# Side-chain replacements in a minibinder against an archaeal [Fe-S]-binding protein

The target is an [Fe-S]-binding protein from Archaea, or possibly one domain of it: MAKRLAILDANRCVGCQLCMLACSERLGFAGLNKSAIRVVSTGGVERGFTIIVCRACSDPPCARACPEDALRIREGGGVILIPDRCNGCGHCVEACDLGAIRLDEETQKPIVCVYCGYCADFCPHGVIALQEVGR

The starting minibinder has the sequence: QKRAKRIFRLLYRLFKRFKNHEELKKFFKEMEPEFFESFFYYFSELFEELLEYIEKEGDDDGDSEELRREFKKFLRIFREHMRKIYRKKFRQ

Backbone model:
Amino acid sequence: MAKRLAILDANRCVGCQLCMLACSERLGFAGLNKSAIRVVSTGGVERGFTIIVCRACSDPPCARACPEDALRIREGGGVILIPDRCNGCGHCVEACDLGAIRLDEETQKPIVCVYCGYCADFCPHGVIALQEVGR
Amino acid sequence: QKRAKRIFRLLYRLFKRFKNHEELKKFFKEMEPEFFESFFYYFSELFEELLEYIEKEGDDDGDSEELRREFKKFLRIFREHMRKIYRKKFRQ
């Protein structure tokens, strides 16, 4: 059964960015720029934070928008990037209603969640979890 | 317990990559001010709680002892660095 990240309680997010650091570290990078999950400030500590992450759509608009078929539909939901097919056009970024895809500034290819759940292992407040699609 | 140890090891690996490196400067330069306040506040308290937790729990293998020493060294350096940035951003 396919799994994806679920936001269990966004109100518990304190903006520590451990999830972003973990996602980047898994890929061998330090910092925040390569993370597929994003913590976005709505006004800092006082006004809170929002979590943006791929929700593994059953009919992903990012795949439909790709002119090179570089985003293959994953069985059970979401997409898998085929980097050699990507021409860097960015249509997938605009097509995602959640804003969960952005282009890597160095490669010009989309940063796509791989549904591993590593980021959730590092959330100290239980904001996110890896769950089966549909739950 | 397990979550705290896992977070400690993640931070330890990341900070080893950052120390005295252009990537550390880039990391802080690119951090938005709203995140910097949260980062300073949260990590300062988290590091002290992790140190206490690890000292309480860390007698069960020698690899934990080495990690504890390196973490304490890094924590001291990291907190001084964050305090300097905090003073510049908020105390001017």

All structures here are computed rather than measured, so every effect on binding is a prediction.

## Helix 1 and the central loop region

The mutant R3Y+L10M+F35I+Y42R seems not to differ from the start in predicted binding. Its replacements lie in helix 1, the central loop (between helices 2 and 3) and helix 3. Neither sequence can be placed reliably on the target, so there are no contacts to compare, and the start remains the working design.

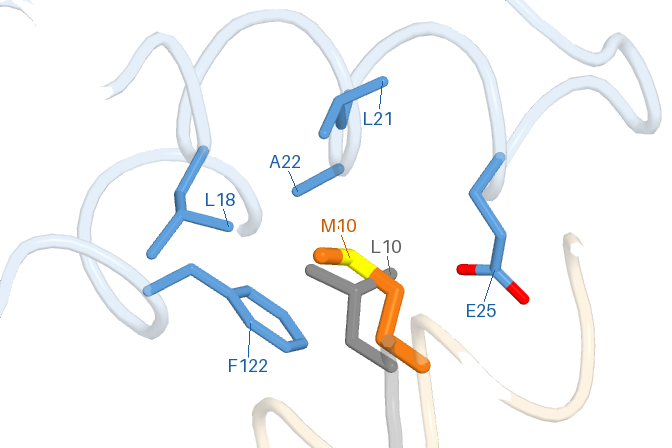
L10M near target Leu18, Leu21, Ala22, Glu25 and Phe122, with the old side chain gray, the new one orange and target residues blue. Dashes in these pictures mark polar contacts in a single prediction; the text follows the consensus of the predictions, so the two can differ.

The predicted effect of L14I+P33K on binding is favorable, and this mutant becomes the working design. The binder now takes a defined position, with Ile14 of helix 1 against target Leu21, Glu25 and Ala30. Its Lys33 makes no lasting contact. The branched isoleucine may fit this patch better, or removing proline may steady helix 2; the pair does not separate these explanations.

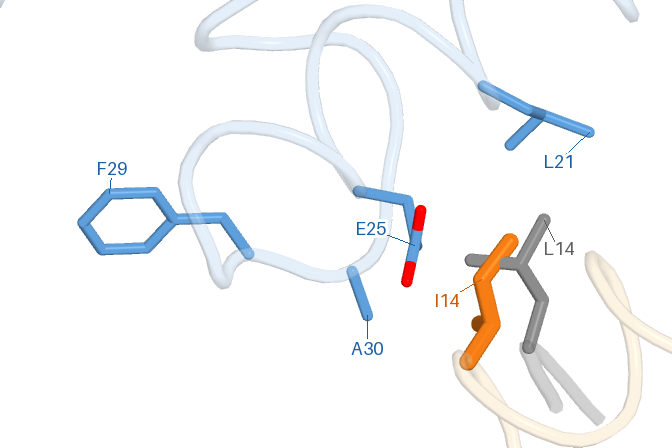
L14I beside target Leu21, Glu25, Phe29 and Ala30.

Modelled binding after F27L+F36Y+S38G+Y42F remains comparable, and the working design is unchanged. Binder Leu27 keeps target Gly31 but loses Leu21 and Ala30, while Tyr36 keeps target Ser41 and Phe49 but loses Gln17 and Val40. Binder Gly38 gives up a hydrogen bond to the target's Val14 backbone, and Phe42 trades target Val14 for Leu18. A new backbone hydrogen bond from binder Met31 to target Gln17 may offset the losses.

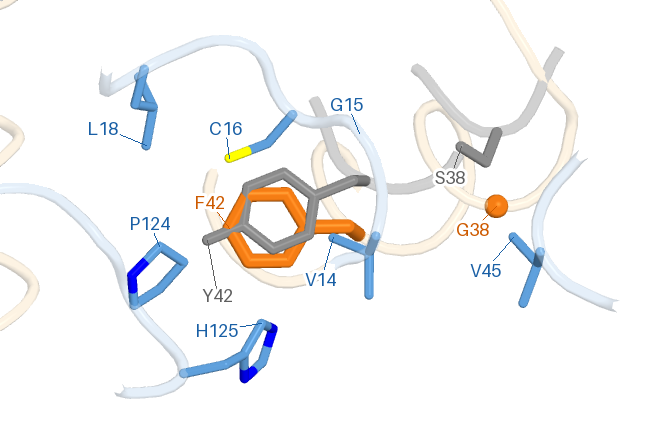
Y42F+S38G near target Val14, Cys16, Leu18, Val45 and Pro124.

R13Y+R17K+F18Y+F39I seems to hurt predicted binding severely and is not kept. In the working design, Arg13 and Arg17 form salt bridges with target Glu25 and hydrogen bonds to target Tyr118 and Gly28, respectively. Binder Phe18 rests on target Ala30, and Phe39 on target Cys16 and Gln17. The mutant has no dependable placement. Disrupting the arginine network is a plausible cause, although the other replacements may contribute.

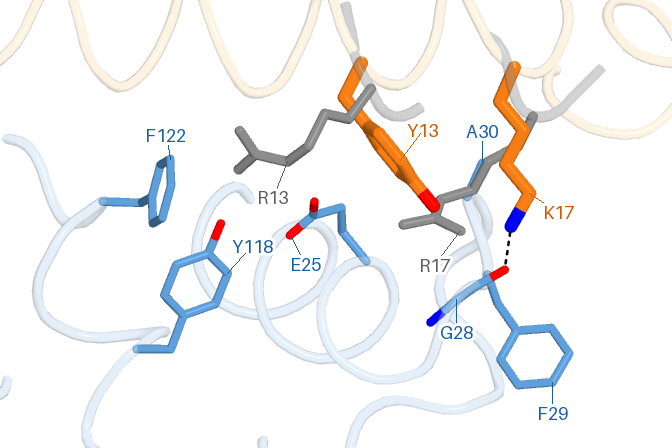
R17K+R13Y with target Glu25, Gly28, Phe29 and Tyr118.

The computed effect of L10K+F27G is detrimental, so the working design stands. Binder Leu10 lies against target Ala22, Glu25 and Phe122, and Phe27 against target Leu21, Ala30 and Gly31; with both replaced, the binder's position becomes uncertain. Lysine probably brings charge into a largely nonpolar contact, while glycine removes packing and may loosen helix 2.

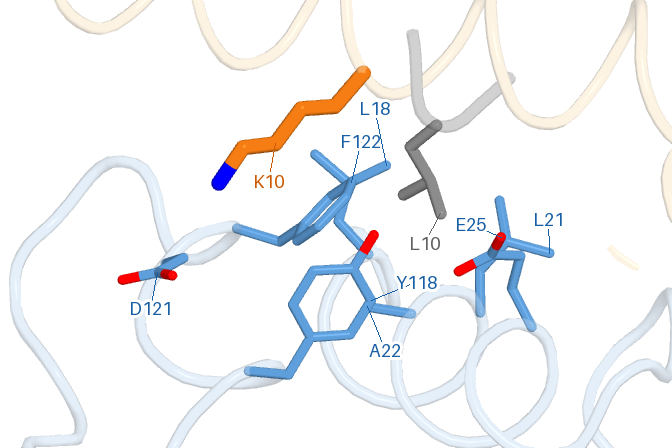
L10K among target Leu18, Leu21, Ala22, Glu25 and Phe122.

## The end of helix 2 and the adjoining helices

Predicted binding improves greatly after F18I+E34Y+F35L, and all three replacements enter the working design. Like the glutamate before it, binder Tyr34 touches target Leu32 and makes a backbone hydrogen bond to Gln17, but it adds packing against target Met20 and Asn33 and a hydrogen bond to the latter. Binder Ile18 still meets target Ala30, and position 35 stays out of steady contact. An aromatic ring covering nonpolar surface is the likeliest explanation, though it is not tested alone.

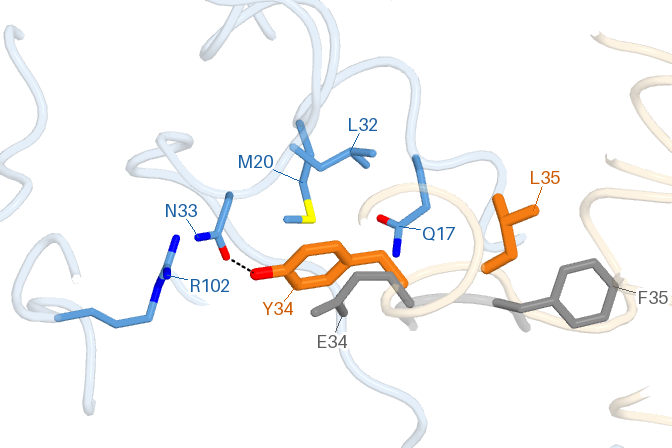
E34Y+F35L with target Gln17, Met20, Leu32 and Asn33.

L10F+R13K+E30Q appears to weaken modelled binding sharply and is discarded. Binder Phe10 retains target Leu21 and Phe122 but loses Ala22 and Glu25, and Lys13 lacks the arginine's hydrogen bond to target Tyr118. Binder Gln30 preserves the hydrogen bonds to the backbone of target Leu32 and Asn33. The contacts therefore point toward helix 1, where a rigid ring and a shorter basic side chain may fit less closely.

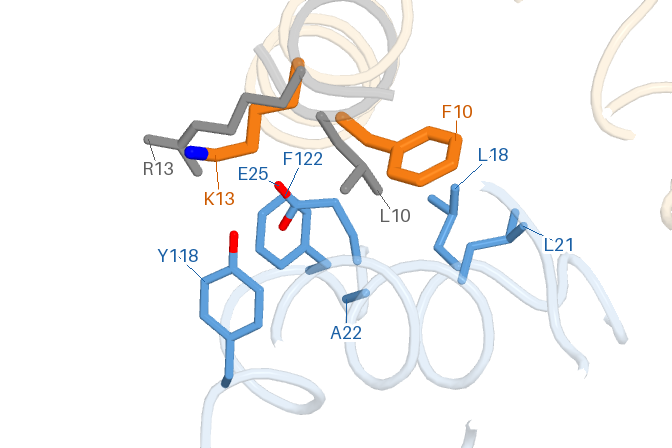
L10F+R13K facing target Leu21, Ala22, Glu25, Tyr118 and Phe122.

The effect of Y34D+R83K+K84I+K89R is predicted to be strongly detrimental, and the mutant is set aside. Binder Asp34 leaves the tyrosine's site at target Met20, Leu32 and Asn33 for Ser41 and Gly44, hydrogen bonding to the serine. A short, charged side chain is presumably a poor cover for the vacated surface. The three helix 4 positions have no persistent target contact before or after.

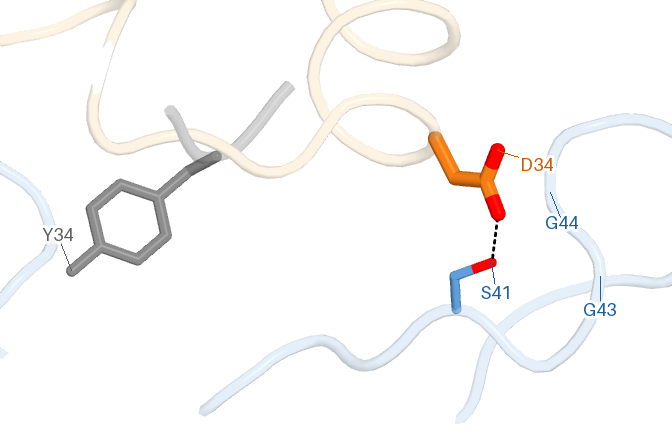
Y34D near target Ser41, Gly43 and Gly44, with the old binder superimposed on the new pose.

Computed binding improves after F27L+S38G+F47I+F71M, which becomes the working design. Binder Leu27 only grazes the surface around target Ala30 and Gly31, where phenylalanine packs, and Gly38 loses the hydrogen bond to target Val14. Positions 47 and 71 of the binder stay off the interface. Elsewhere, binder Arg3 and Met31 gain hydrogen bonds to target Pro124 and Gln17, respectively, while other bonds disappear. The local contacts do not explain the gain, and F27L and S38G also occur in the earlier neutral mutant, so an indirect adjustment of the helices is possible.

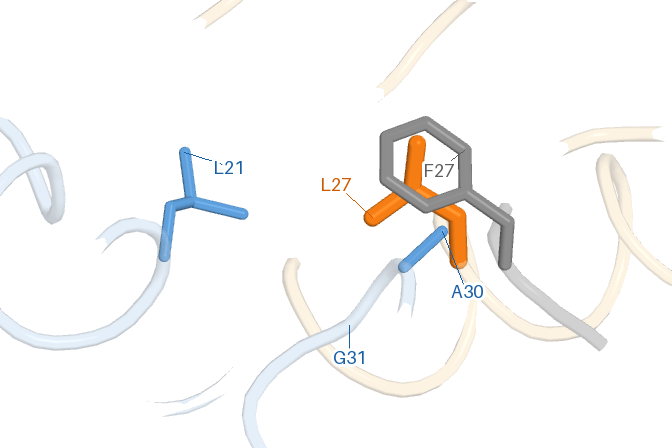
F27L beside target Leu21, Ala30 and Gly31.

Y34D+K72L seems to hurt predicted binding and is not carried forward. Binder Asp34 again turns to target Ser41 and Gly44, giving up the tyrosine's packing against Gln17, Met20 and Leu32. The binder shifts, and its Glu30 loses hold of target Leu32. Since position 72 has no stable contact in either form, the repeated result strengthens the case against aspartate at 34.

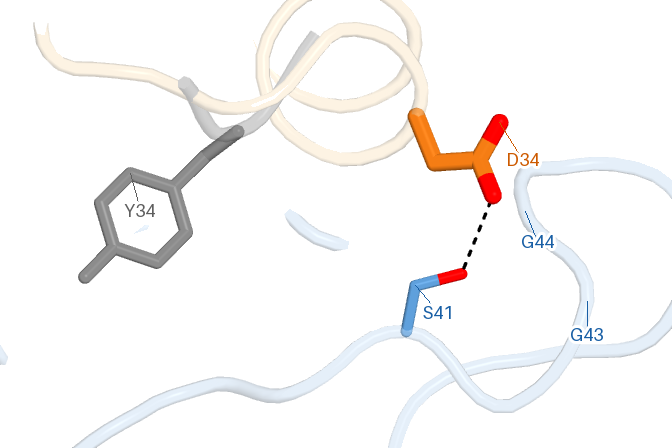
Y34D with target Ser41, Gly43 and Gly44, the old binder being overlaid on the new pose.

## Helix 3 and the loops

The modelled effect of Y42F+R76Y+F90I is highly unfavorable, and the working design is retained. Binder Tyr42 touches target Val14 and Val45, whereas Phe42 touches Val14, Cys16, Leu18 and Pro124. The helix 4 replacements do not engage the target. Despite the broader packing, binder Lys26 loses its salt bridge to target Glu106, and Glu30 its bond to the backbone of target Asn33. Y42F also appears in a neutral mutant, so the missing hydroxyl is not a sufficient explanation.

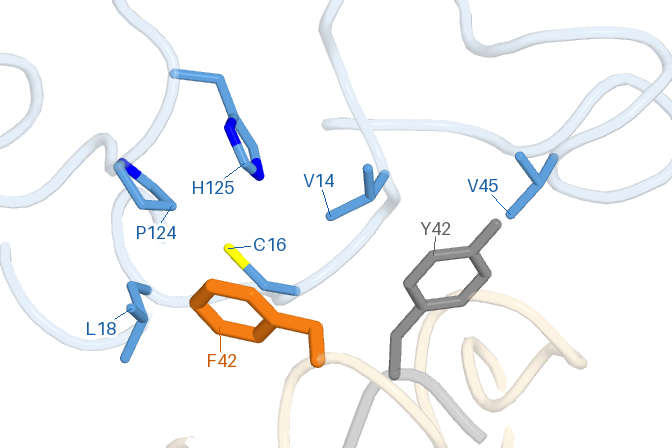
Y42F among target Val14, Cys16, Leu18, Val45 and Pro124.

Binding is expected to deteriorate markedly after Y34F+F36A+Y42R+L46F, which is dropped. Binder Phe34 keeps the tyrosine's partners and adds target Val40, Phe46 still meets target Leu18, and Arg42 keeps target Val14 but not Val45. The largest change is in the central loop, where Ala36 loses all the ring's packing against target Gly15, Ser41, Gly44 and Phe49. Leaving that surface uncovered probably contributes to the decline.

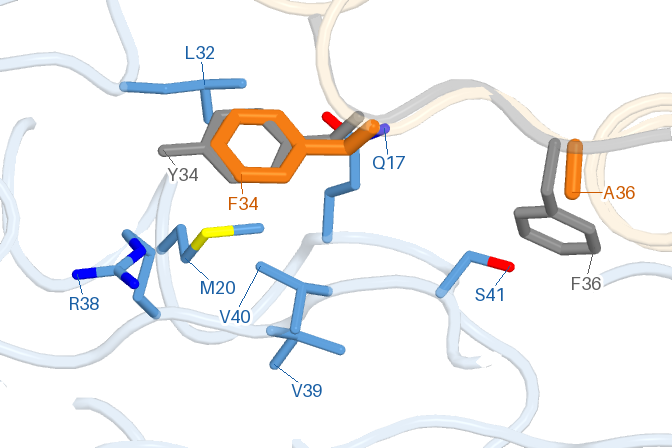
Y34F+F36A with target Gln17, Met20, Leu32, Val40 and Ser41.

R17K+I18Q+K26L+F39L seems to damage computed binding badly and is not adopted. No reliable complex emerges. In the working design, Arg17 and Lys26 pair with target Glu25 and Glu106, Ile18 covers target Ala30, and Phe39 lies on target Cys16 and Gln17. Leucine cannot form a salt bridge, and lysine offers fewer hydrogen bonds than arginine, so several attachments may weaken together.

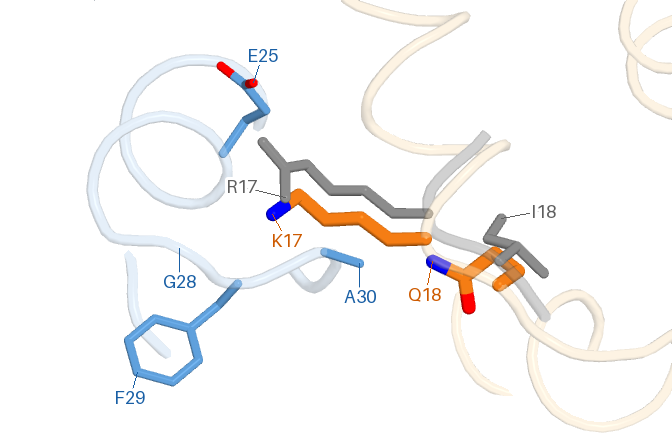
R17K+I18Q near target Glu25, Gly28, Phe29 and Ala30.

The predicted effect of M31L+F36M+E37L+Y42K is strongly detrimental, leaving the working design in place. Binder Leu31 loses methionine's contacts with target Gln17 and only brushes Leu32, while position 37 loses a marginal contact with target Gly44. Binder Met36 still reaches target Gly15, Ser41 and Phe49, and Lys42 moves from the target valines to Cys16, Pro124 and a hydrogen bond with His125. The new contacts apparently fail to compensate, though no single replacement can be blamed.

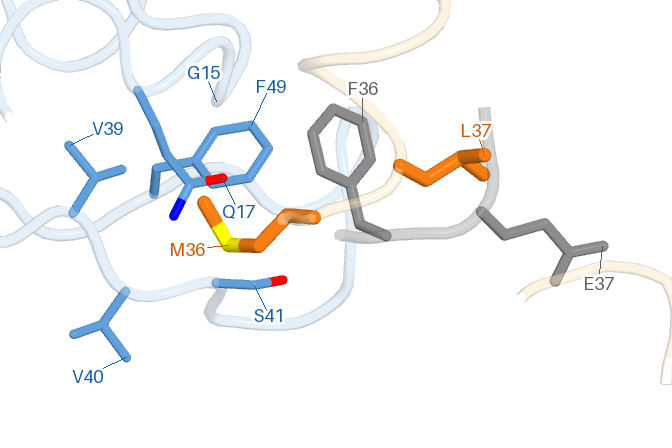
F36M+E37L near target Gly15, Gln17, Ser41 and Phe49, with the old binder superimposed on the new pose.

## Helix 2 and its surroundings

Modelled binding deteriorates steeply after R13Y+L27F+M31V+K33L, and the mutant is rejected. Binder Tyr13 still touches target Glu25 but has neither the salt bridge nor the hydrogen bond to target Tyr118. The shorter Val31 loses target Gln17, and Leu33 cannot make lysine's hydrogen bond to target Asn33. Binder Phe27 regains packing against target Leu21, Ala30 and Gly31, which seems too little to replace the polar contacts.

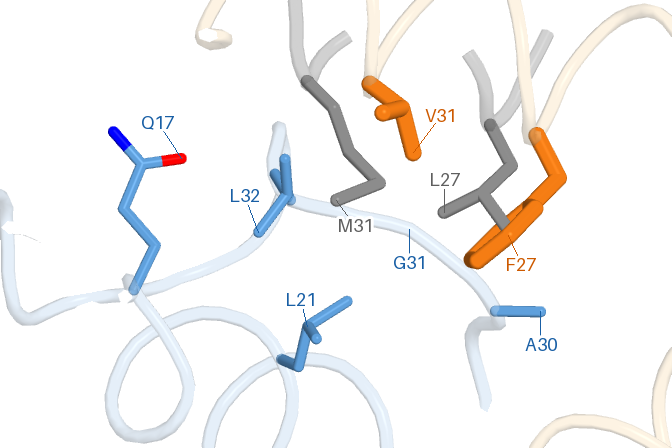
L27F+M31V with target Gln17, Leu21, Ala30, Gly31 and Leu32.

K26S+E30K appears to hurt predicted binding greatly and is not kept. Binder Ser26 loses the salt bridge to target Glu106. Binder Glu30 accepts hydrogen bonds from the backbone of target Leu32 and Asn33 and from the Asn33 side chain, whereas Lys30, a donor, merely skims that asparagine. Both losses plausibly loosen the hold of helix 2.

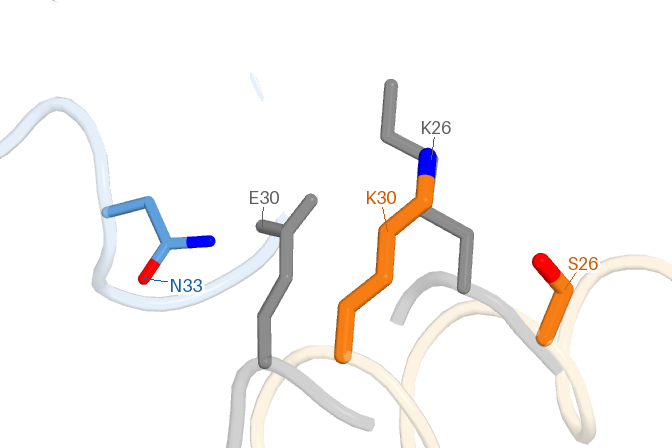
E30K+K26S beside target Asn33, with the old binder overlaid on the new pose.

The computed effect of K19G+E49M+I85Q is severely detrimental, and the working design stays. None of these binder positions, in the first loop, helix 3 and helix 4, contacts the target consistently before or after, so direct contacts give no explanation. Binder Lys26 and Glu30 nevertheless lose their bonds to target Glu106 and Asn33, perhaps through altered loop flexibility or internal packing.

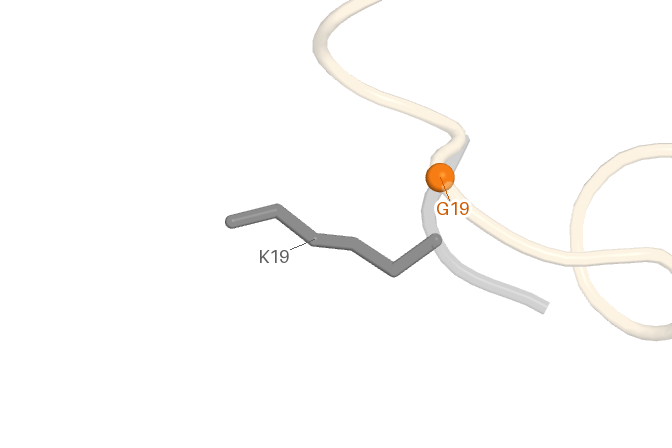
K19G, with no target residue near enough to be drawn.

## The interface as a whole

The best design overall carries L14I+P33K, F18I+E34Y+F35L and F27L+S38G+F47I+F71M. It is predicted to bind far better than the start, through a confidently modelled interface.

Its sequence is: QKRAKRIFRLLYRIFKRIKNHEELKKLFKEMEKYLFEGFFYYFSELIEELLEYIEKEGDDDGDSEELRREMKKFLRIFREHMRKIYRKKFRQ

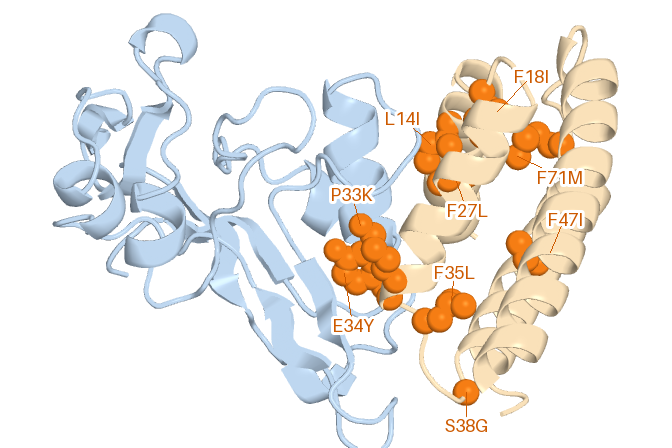
The final complex, with the target pale blue, the binder pale orange and side chains that differ from the start as orange spheres.

Along helix 1 and the following loop, the predictions favor aliphatic side chains beside arginines. Binder Ile7, Leu10, Ile14 and Ile18 cover target Leu18, Leu21, Ala22, Ala30 and Phe122, while Arg13 and Arg17 pair with target Glu25. Binder Arg3 and Arg6 reach the target backbone at Pro124 and Asp121.

On helix 2, they favor a base at 26 for target Glu106, a hydrogen-bond acceptor at 30 for target Leu32 and Asn33, and Met31 and an aromatic residue at 34 over the patch formed by target Gln17, Met20 and Leu32. Further rings at binder positions 36, 39 and 42 cover the target surface around Val14, Cys16, Ser41 and Phe49. Leucine at 27 and glycine at 38 are tolerated.

The predictions disfavor aspartate at binder position 34 most clearly. They also go against mutants that replace Arg13 or Arg17, put lysine or phenylalanine at 10, reverse the charge at 30, shorten Met31 or remove the ring at 36, and positions away from the target cannot be assumed free to vary. Because every mutant combines replacements, each of these preferences remains an inference.